Editing a minibinder against an acyl-CoA thioesterase

The target is an acyl-CoA thioesterase from Alphaproteobacteria.

Target sequence: MKKTAHDPASLVRPEYYRIWARDHVRFADMDMFGHCNNKAFATFFEEGRIAFAEACGMALDPGEMGRAMIRNSISYRAEMFLGDEVRIGVALLEMGRGFITLGSALFCGDVCTATEEAVLAFFDRSTKRMCPLPASLRAKLESML

Starting binder sequence: MLVEIVVRKVGEDEYEVELWINGEFIASMELTKEELLDEKDFIGLYIDEDSDDPKHVYVNYLN

This is the structural model for those sequences.
Amino acid sequence: MKKTAHDPASLVRPEYYRIWARDHVRFADMDMFGHCNNKAFATFFEEGRIAFAEACGMALDPGEMGRAMIRNSISYRAEMFLGDEVRIGVALLEMGRGFITLGSALFCGDVCTATEEAVLAFFDRSTKRMCPLPASLRAKLESML
Amino acid sequence: MLVEIVVRKVGEDEYEVELWINGEFIASMELTKEELLDEKDFIGLYIDEDSDDPKHVYVNYLN
């Protein structure tokens, strides 16, 4: 599939996203300075990736299709605080022959508090082949671009 | 967790892209040169398409 360029400024806008997860900042997420710990941001982004997988019909079952994140980049934009409701938007940015790139953002109210770009690899565990994704999944993902 | 992408030229217009995790071979695919160039943005590193030697294109430690 042909890659599509996207404007990084789009990642900070909530109207860019169609797939969403929700979470909230817990006491365990806080650092001693009264802000959400930076590593908790990665956990929120992981919830987004789970929501993406479910929306696409990718089973969470570790069955025959494996997946691994090979890299990500998080940009921190604003602090989050105890009790904040966090909305996590996720979008497909690019799709290759065995890789995808997801763009994500966290929102508290109107404020984008962080963005992430993550590259995931897919493989069939039984054949040990990096997947071209199954045709039905590939068609669904293409509709999201 | 150590994630590695290894790219090898295995023929005139044939490249093997391998995924290794914690030193274990997980999976591979074979690409033409043109296909490899299409994928290099996902991999994110320079690839010398004319070398027969394996290249570790990306080494990452993930939680």

Nothing was measured in the laboratory; every structure and every effect on binding is a model's prediction.

1. The first step combined L19F, L31H, E39G and F42L in the binder. Leu19 packed on target Phe123, Leu31 grazed target Arg97, and Glu39 formed a salt bridge and hydrogen bond with that arginine. Phe42, in the helix, covered a target patch including Phe99, Ile100 and Val119. With these edits applied, binding was predicted to go down sharply. No reliable pose emerged, and the starting design remained the incumbent. Glycine probably forfeited the hold on Arg97.

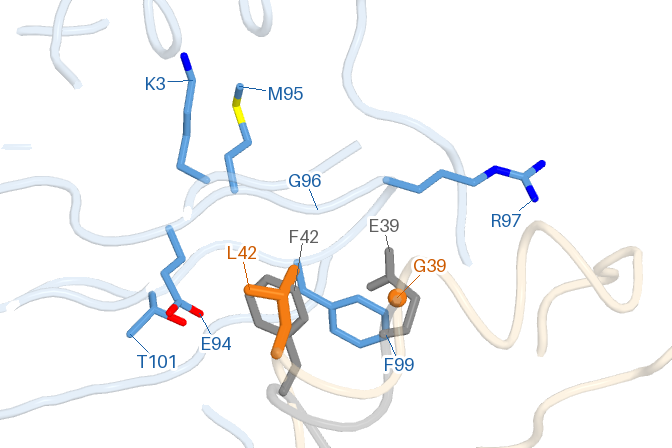
F42L and E39G near target Glu94, Arg97 and Phe99, with old side chains gray, new ones orange and target residues blue. These views use one predicted model apiece and draw its polar contacts as dashes; only those that persist from model to model count as bonds in the text.

2. Next came A27G, E39A and D41W. Binder Ala27, in the third strand, nestled against target Phe123 and Lys128 through Met130. Glu39 held target Arg97, and Asp41 paired with target Lys3. Our model suggested that these edits greatly hindered recognition of the target. The complex could not be placed confidently. Glycine may have loosened the strand, while both charge pairs lost their acid.

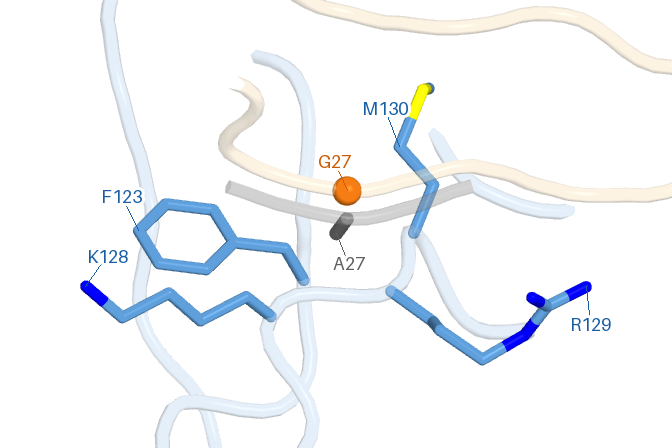
A27G beside target Phe123, Lys128, Arg129 and Met130.

3. This step made F25D, M29E, E39D and F42L. Binder Phe25 lay on target Lys128, Met29 on target Phe99 and Met130, Glu39 on target Arg97, and Phe42 on the patch around target Phe99. The predicted outcome was a loss of affinity. The pose was uncertain, but a charge at position 29 plausibly suited its greasy neighbors poorly.

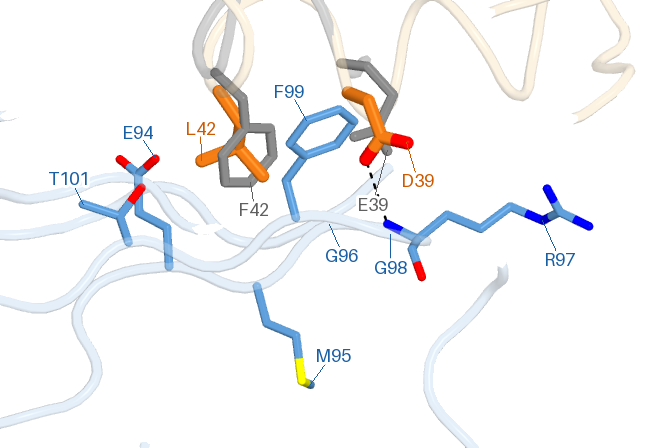
F42L and E39D near target Glu94, Arg97 and Phe99.

4. F25L, M29H and E39D changed the binder residues touching target Lys128, the Phe99 and Met130 pair, and Arg97, respectively. Here the edits lowered predicted binding steeply. No dependable pose resulted. Histidine is more polar and less pliable than methionine, and aspartate keeps glutamate's charge with less reach; either could have mattered.

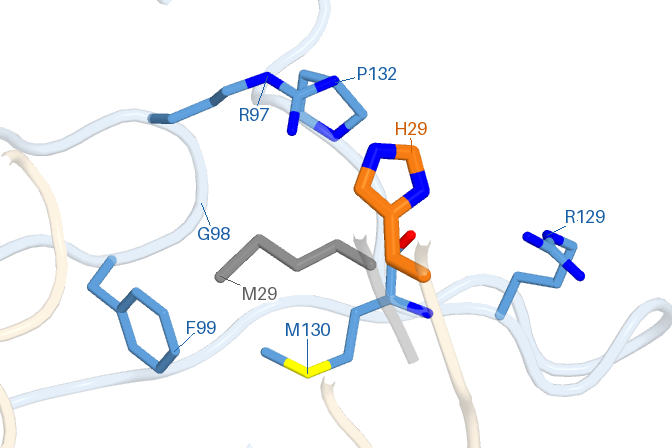
M29H among target Arg97, Phe99 and Met130.

5. The edits were E30W, E39N and D41Y. Binder Glu30 only brushed target Arg129, while Glu39 and Asp41 formed salt bridges to target Arg97 and Lys3. With all three applied, binding was expected to go down. The model settled on no clear pose. Removing three acids may have weakened attraction to these basic residues.

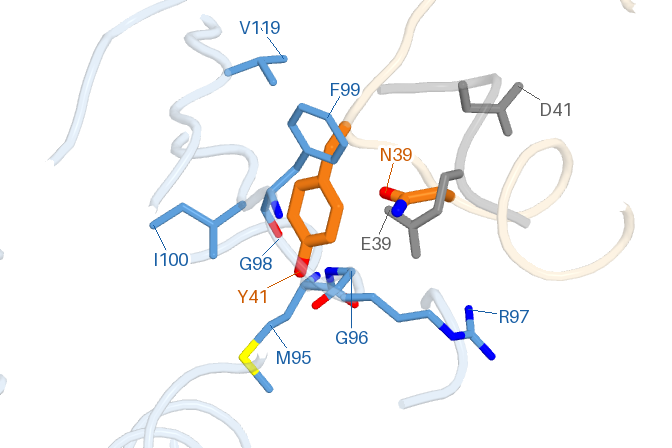
D41Y and E39N, laid onto the earlier pose, near target Arg97, Phe99 and Val119.

6. This step joined L19F, E30P, E35L and F42K. Binder Leu19 touched target Phe123, Glu30 skimmed target Arg129, Glu35 paired with target Arg97, and Phe42 lay on the target's Phe99 patch. Our model suggested that the set severely hindered recognition. Without a trustworthy pose, the causes were conjectural: proline disrupts strands, and lysine brings charge to a largely nonpolar site.

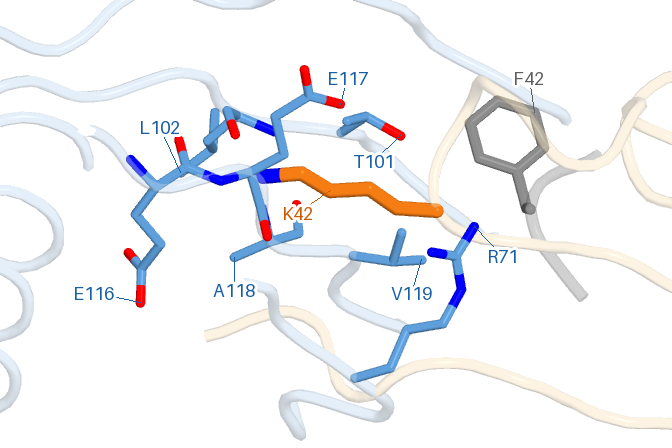
F42K, laid onto the earlier pose, near target Arg71, Thr101 and Val119.

7. D38Y, D41Y and F42V all fell in the binder's helix. Asp38 and Asp41 had salt bridges to target Arg97 and Lys3, and Phe42 spread from target Glu94 to Val119. The predicted outcome was a large gain of affinity, and this design became the incumbent. Both tyrosines hydrogen-bonded to target Glu94, and Tyr38 also packed on target Gly96. Val42 sat against target Glu94, Phe99 and Ile100, its backbone bonding to target Thr101. Binder Glu39 lost its salt bridge but gained a hydrogen bond to the backbone of target Gly98. The helix seemingly found a better seat, though no edit could be credited alone.

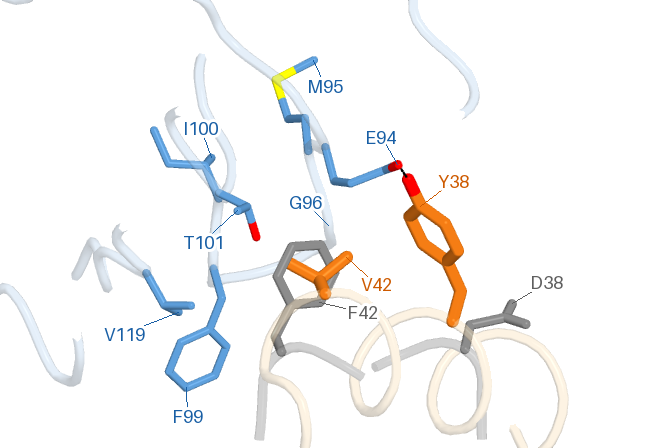
F42V and D38Y against target Glu94, Gly96, Phe99 and Thr101.

8. The new incumbent received V3I, I5M, A27G and I43K. Binder Val3 touched target Ile70, Ile5 and Ile43 both touched target Phe99, and Ala27 rested by target Phe123 and Met130. Here the edits lowered predicted binding greatly. No convincing pose was found. A lysine beside Phe99 and the loss of alanine's methyl group were both plausible causes.

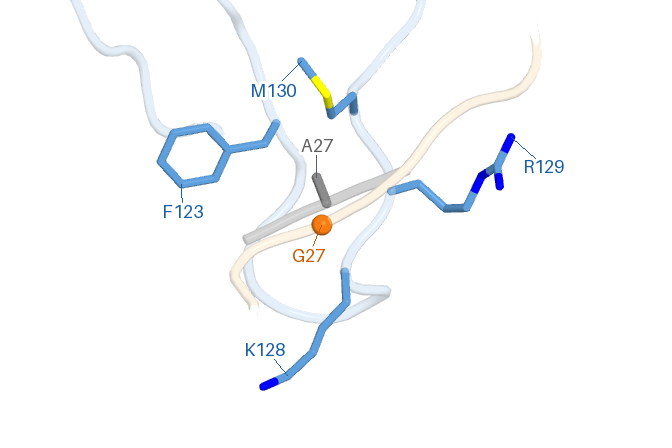
A27G next to target Phe123, Lys128 and Met130.

9. This step tried Y38E, L45V and P54I. Binder Tyr38 engaged target Glu94 and Gly96, whereas the loop residues Leu45 and Pro54 made no lasting contact. With these applied, binding was predicted to fall a long way. Glu38 turned to a salt bridge with target Arg97, and binder Leu19, Met29 and Leu31 each lost a packing contact. The charge pair apparently could not replace tyrosine, although the loop edits might also have disturbed the fold.

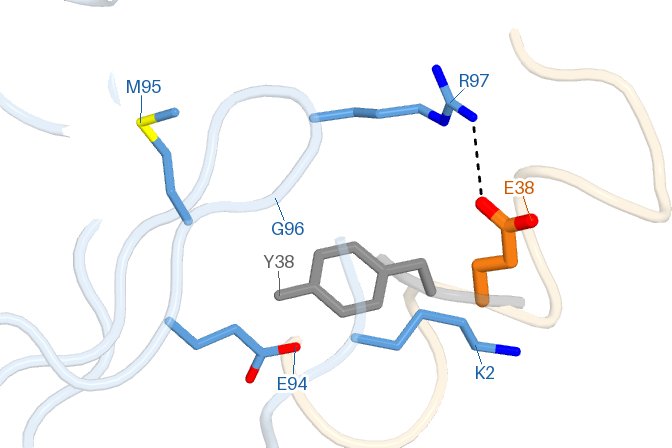
Y38E near target Glu94, Gly96 and Arg97.

10. Y38E was paired with I43L, H56E and L62V. Binder Tyr38 bonded to target Glu94, Ile43 touched target Phe99 and bonded through its backbone to target Arg71, His56 had no steady partner, and Leu62 lay on target Met69 and Ile70. Our model suggested that these edits strongly hindered recognition. Binder Glu38 and Glu39 both paired with target Arg97, but Leu43 lost the backbone bond and Val62 lost contact. Extra salt bridges again seemed poor compensation for a close fit.

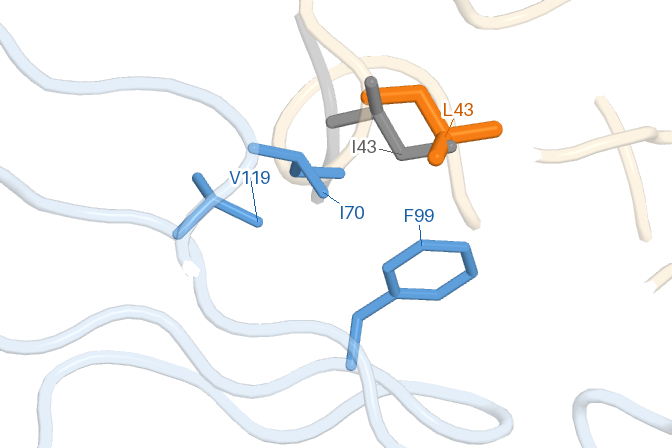
I43L beside target Ile70, Phe99 and Val119.

11. The edits were I21N, F25K, E30R and Y38F. Binder Ile21 grazed target Ala68, Phe25 packed on target Lys128, Glu30 now paired with target Arg129, and Tyr38 bonded to target Glu94. The predicted outcome was a large loss of affinity. Phe38 still covered target Gly96 but lacked the bonding hydroxyl. Lys25 hardly reached its partner, and Asn21 and Arg30 had none. Placing positive charges opposite the target's lysine and arginine probably caused repulsion.

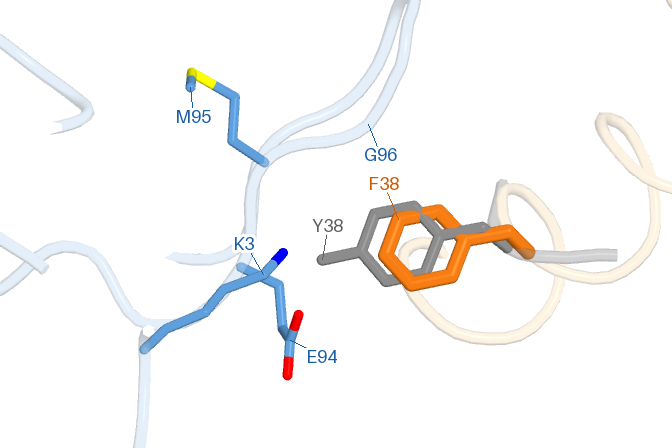
Y38F near target Glu94, Met95 and Gly96.

12. This step combined L31Q, E39S, N60A and L62K. Binder Leu31 leaned on target Arg97, Glu39 hydrogen-bonded to the target backbone from Arg97 to Phe99, and Asn60 and Leu62 touched target Ile70. Here the edits cut predicted binding heavily. The pose was unresolved. Serine was probably too short to reproduce glutamate's network.

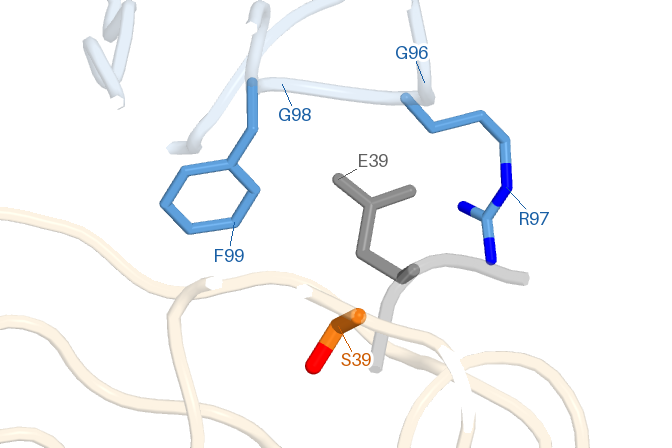
E39S beside target Gly96, Arg97, Gly98 and Phe99.

13. Next were F25Y, M29K, Y38F and E39S. Binder Phe25 met target Lys128, Met29 lay between the target's Arg97 loop and Met130, Tyr38 bonded to target Glu94, and Glu39 gripped the loop's backbone. With these applied, binding was expected to drop sharply. No firm pose appeared. The edits likely removed hydrogen bonds while putting charge into a nonpolar contact.

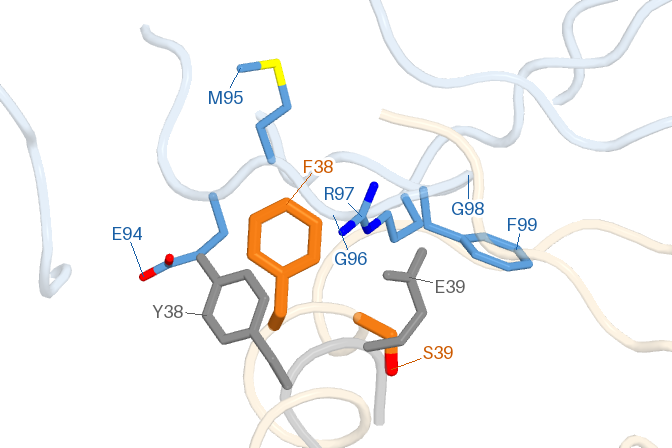
E39S and Y38F, laid onto the earlier pose, near target Glu94, Arg97 and Gly98.

14. This step made S28E, L31W and L62V. Binder Ser28 paired backbone to backbone with target Lys128 and Met130 and also bonded to target Arg129. Leu31 touched target Arg97, and Leu62 target Met69 and Ile70. Our model suggested that the edits greatly hindered recognition. Glu28 kept the strand pairing but not the Arg129 bond, and Val62 kept both partners. Trp31 reached target Phe99, which binder Met29 no longer touched, so the large ring may have displaced a better-fitting neighbor.

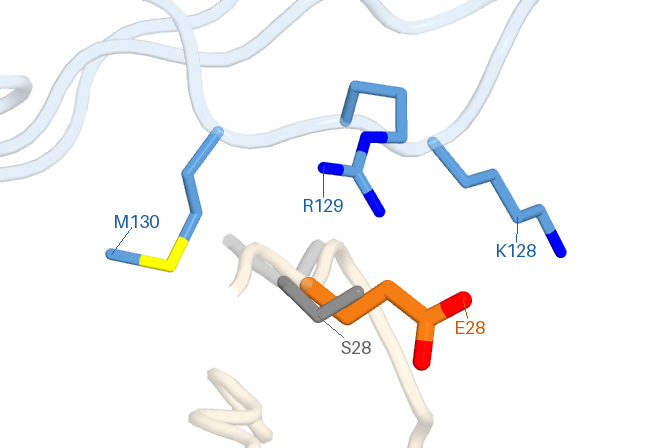
S28E opposite target Lys128, Arg129 and Met130.

15. The edits were L2K, Y41D, N60F and L62V. Binder Leu2 had no steady contact, Tyr41 bonded to target Glu94, Asn60 bonded to the backbone of target Ile70, and Leu62 covered target Met69 and Ile70. The predicted outcome was a gain of affinity, making this the incumbent. Phe60 packed on target Arg71, Val62 stayed on Ile70, and binder Tyr38 gained a bond to the backbone of target Met95. Lys2 and the restored Asp41 made no lasting contact, so Tyr41 was evidently dispensable. An aromatic face suits arginine and may have helped, but this was not isolated.

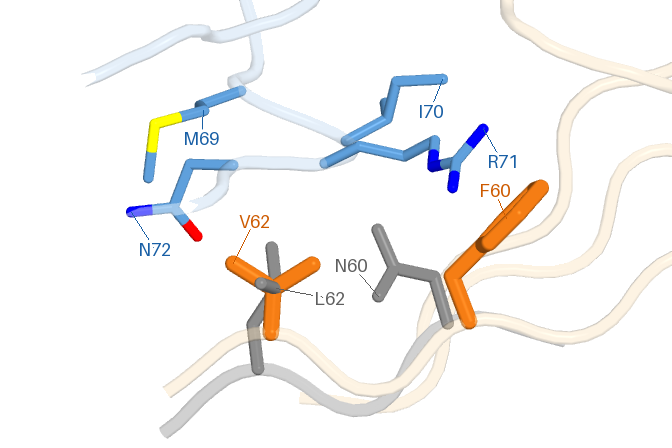
L62V and N60F beside target Met69, Ile70 and Arg71.

16. I26V, A27I and M29Y altered the binder's third strand. Ile26 and Ala27 packed on target Phe123, and Ala27 and Met29 on target Met130. Here the edits lowered predicted binding drastically. The model offered no credible pose. Bulkier side chains at 27 and 29 may have pushed the paired strands apart.

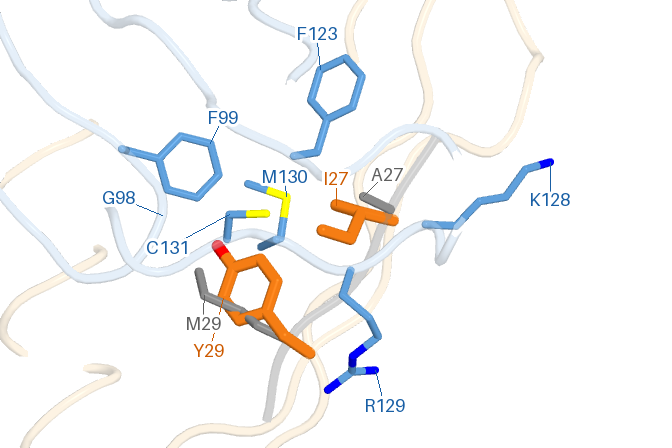
A27I and M29Y, laid onto the earlier pose, near target Phe99, Phe123 and Met130.

17. This step tried V3Y, E30K and E39D. Binder Val3 touched target Ile70, Glu30 paired with target Arg129, and Glu39 held the target's Arg97 loop. With these applied, binding was predicted to go down steeply. The pose was indeterminate. Lysine probably repelled Arg129, and aspartate may have fallen short of the loop.

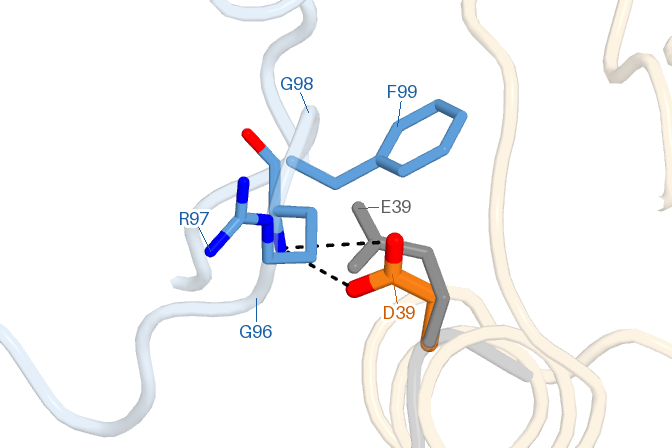
E39D near target Gly96, Arg97, Gly98 and Phe99.

18. The edits were F25A, E39W and V42E. Binder Phe25 lay on target Lys128, Glu39 bonded to the target's loop backbone, and Val42 sat by target Glu94, Phe99 and Ile100. Our model suggested that they badly hindered recognition. No pose was convincing. Tryptophan cannot accept hydrogen bonds as glutamate does, and Glu42 would probably have faced a like charge.

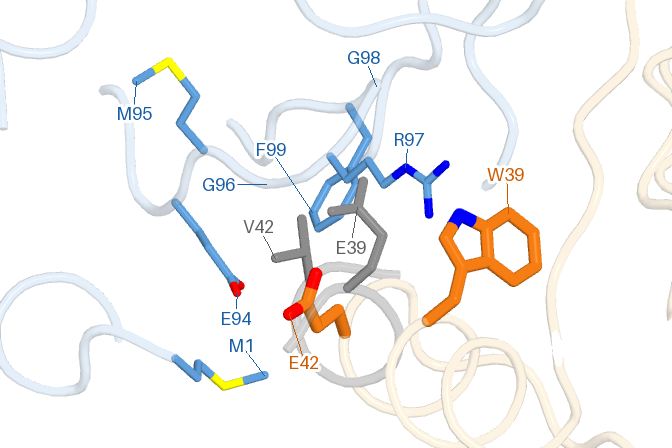
V42E and E39W near target Glu94, Arg97 and Phe99.

The best design came from step 15, with predicted binding far better than the start and a confidently modelled interface. It carried D38Y and F42V from step 7, plus L2K, N60F and L62V.

Final binder sequence: MKVEIVVRKVGEDEYEVELWINGEFIASMELTKEELLYEKDVIGLYIDEDSDDPKHVYVFYVN

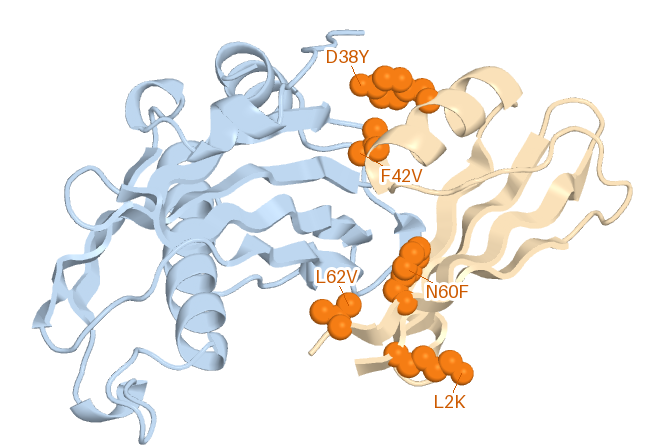
The final complex, target pale blue and binder pale orange, with side chains that differ from the start as orange spheres.

Although edits always came in groups, the predictions favor a binder strand paired with target Lys128 through Met130, with small Ala27, hydrogen-bonding Ser28, flexible nonpolar Met29 and acidic Glu30 facing target Arg129. Binder Leu19, Phe25 and Ile26 supply packing around target Phe123 and Lys128.

In the binder's helix, they favor Tyr38 for its ring and hydroxyl, Glu39 to bond the target backbone from Arg97 to Phe99, and branched nonpolar Val42 and Ile43 against target Phe99. Every design that replaced Glu39 fared worse. At the other edge, binder Val3 and Val62 suit target Ile70, and Phe60 suits target Arg71.

The predictions disfavor charge at binder positions 29, 42 and 43, positive residues opposite target Lys128 and Arg129, glycine or bulk at 27, and trading Tyr38 for a salt bridge.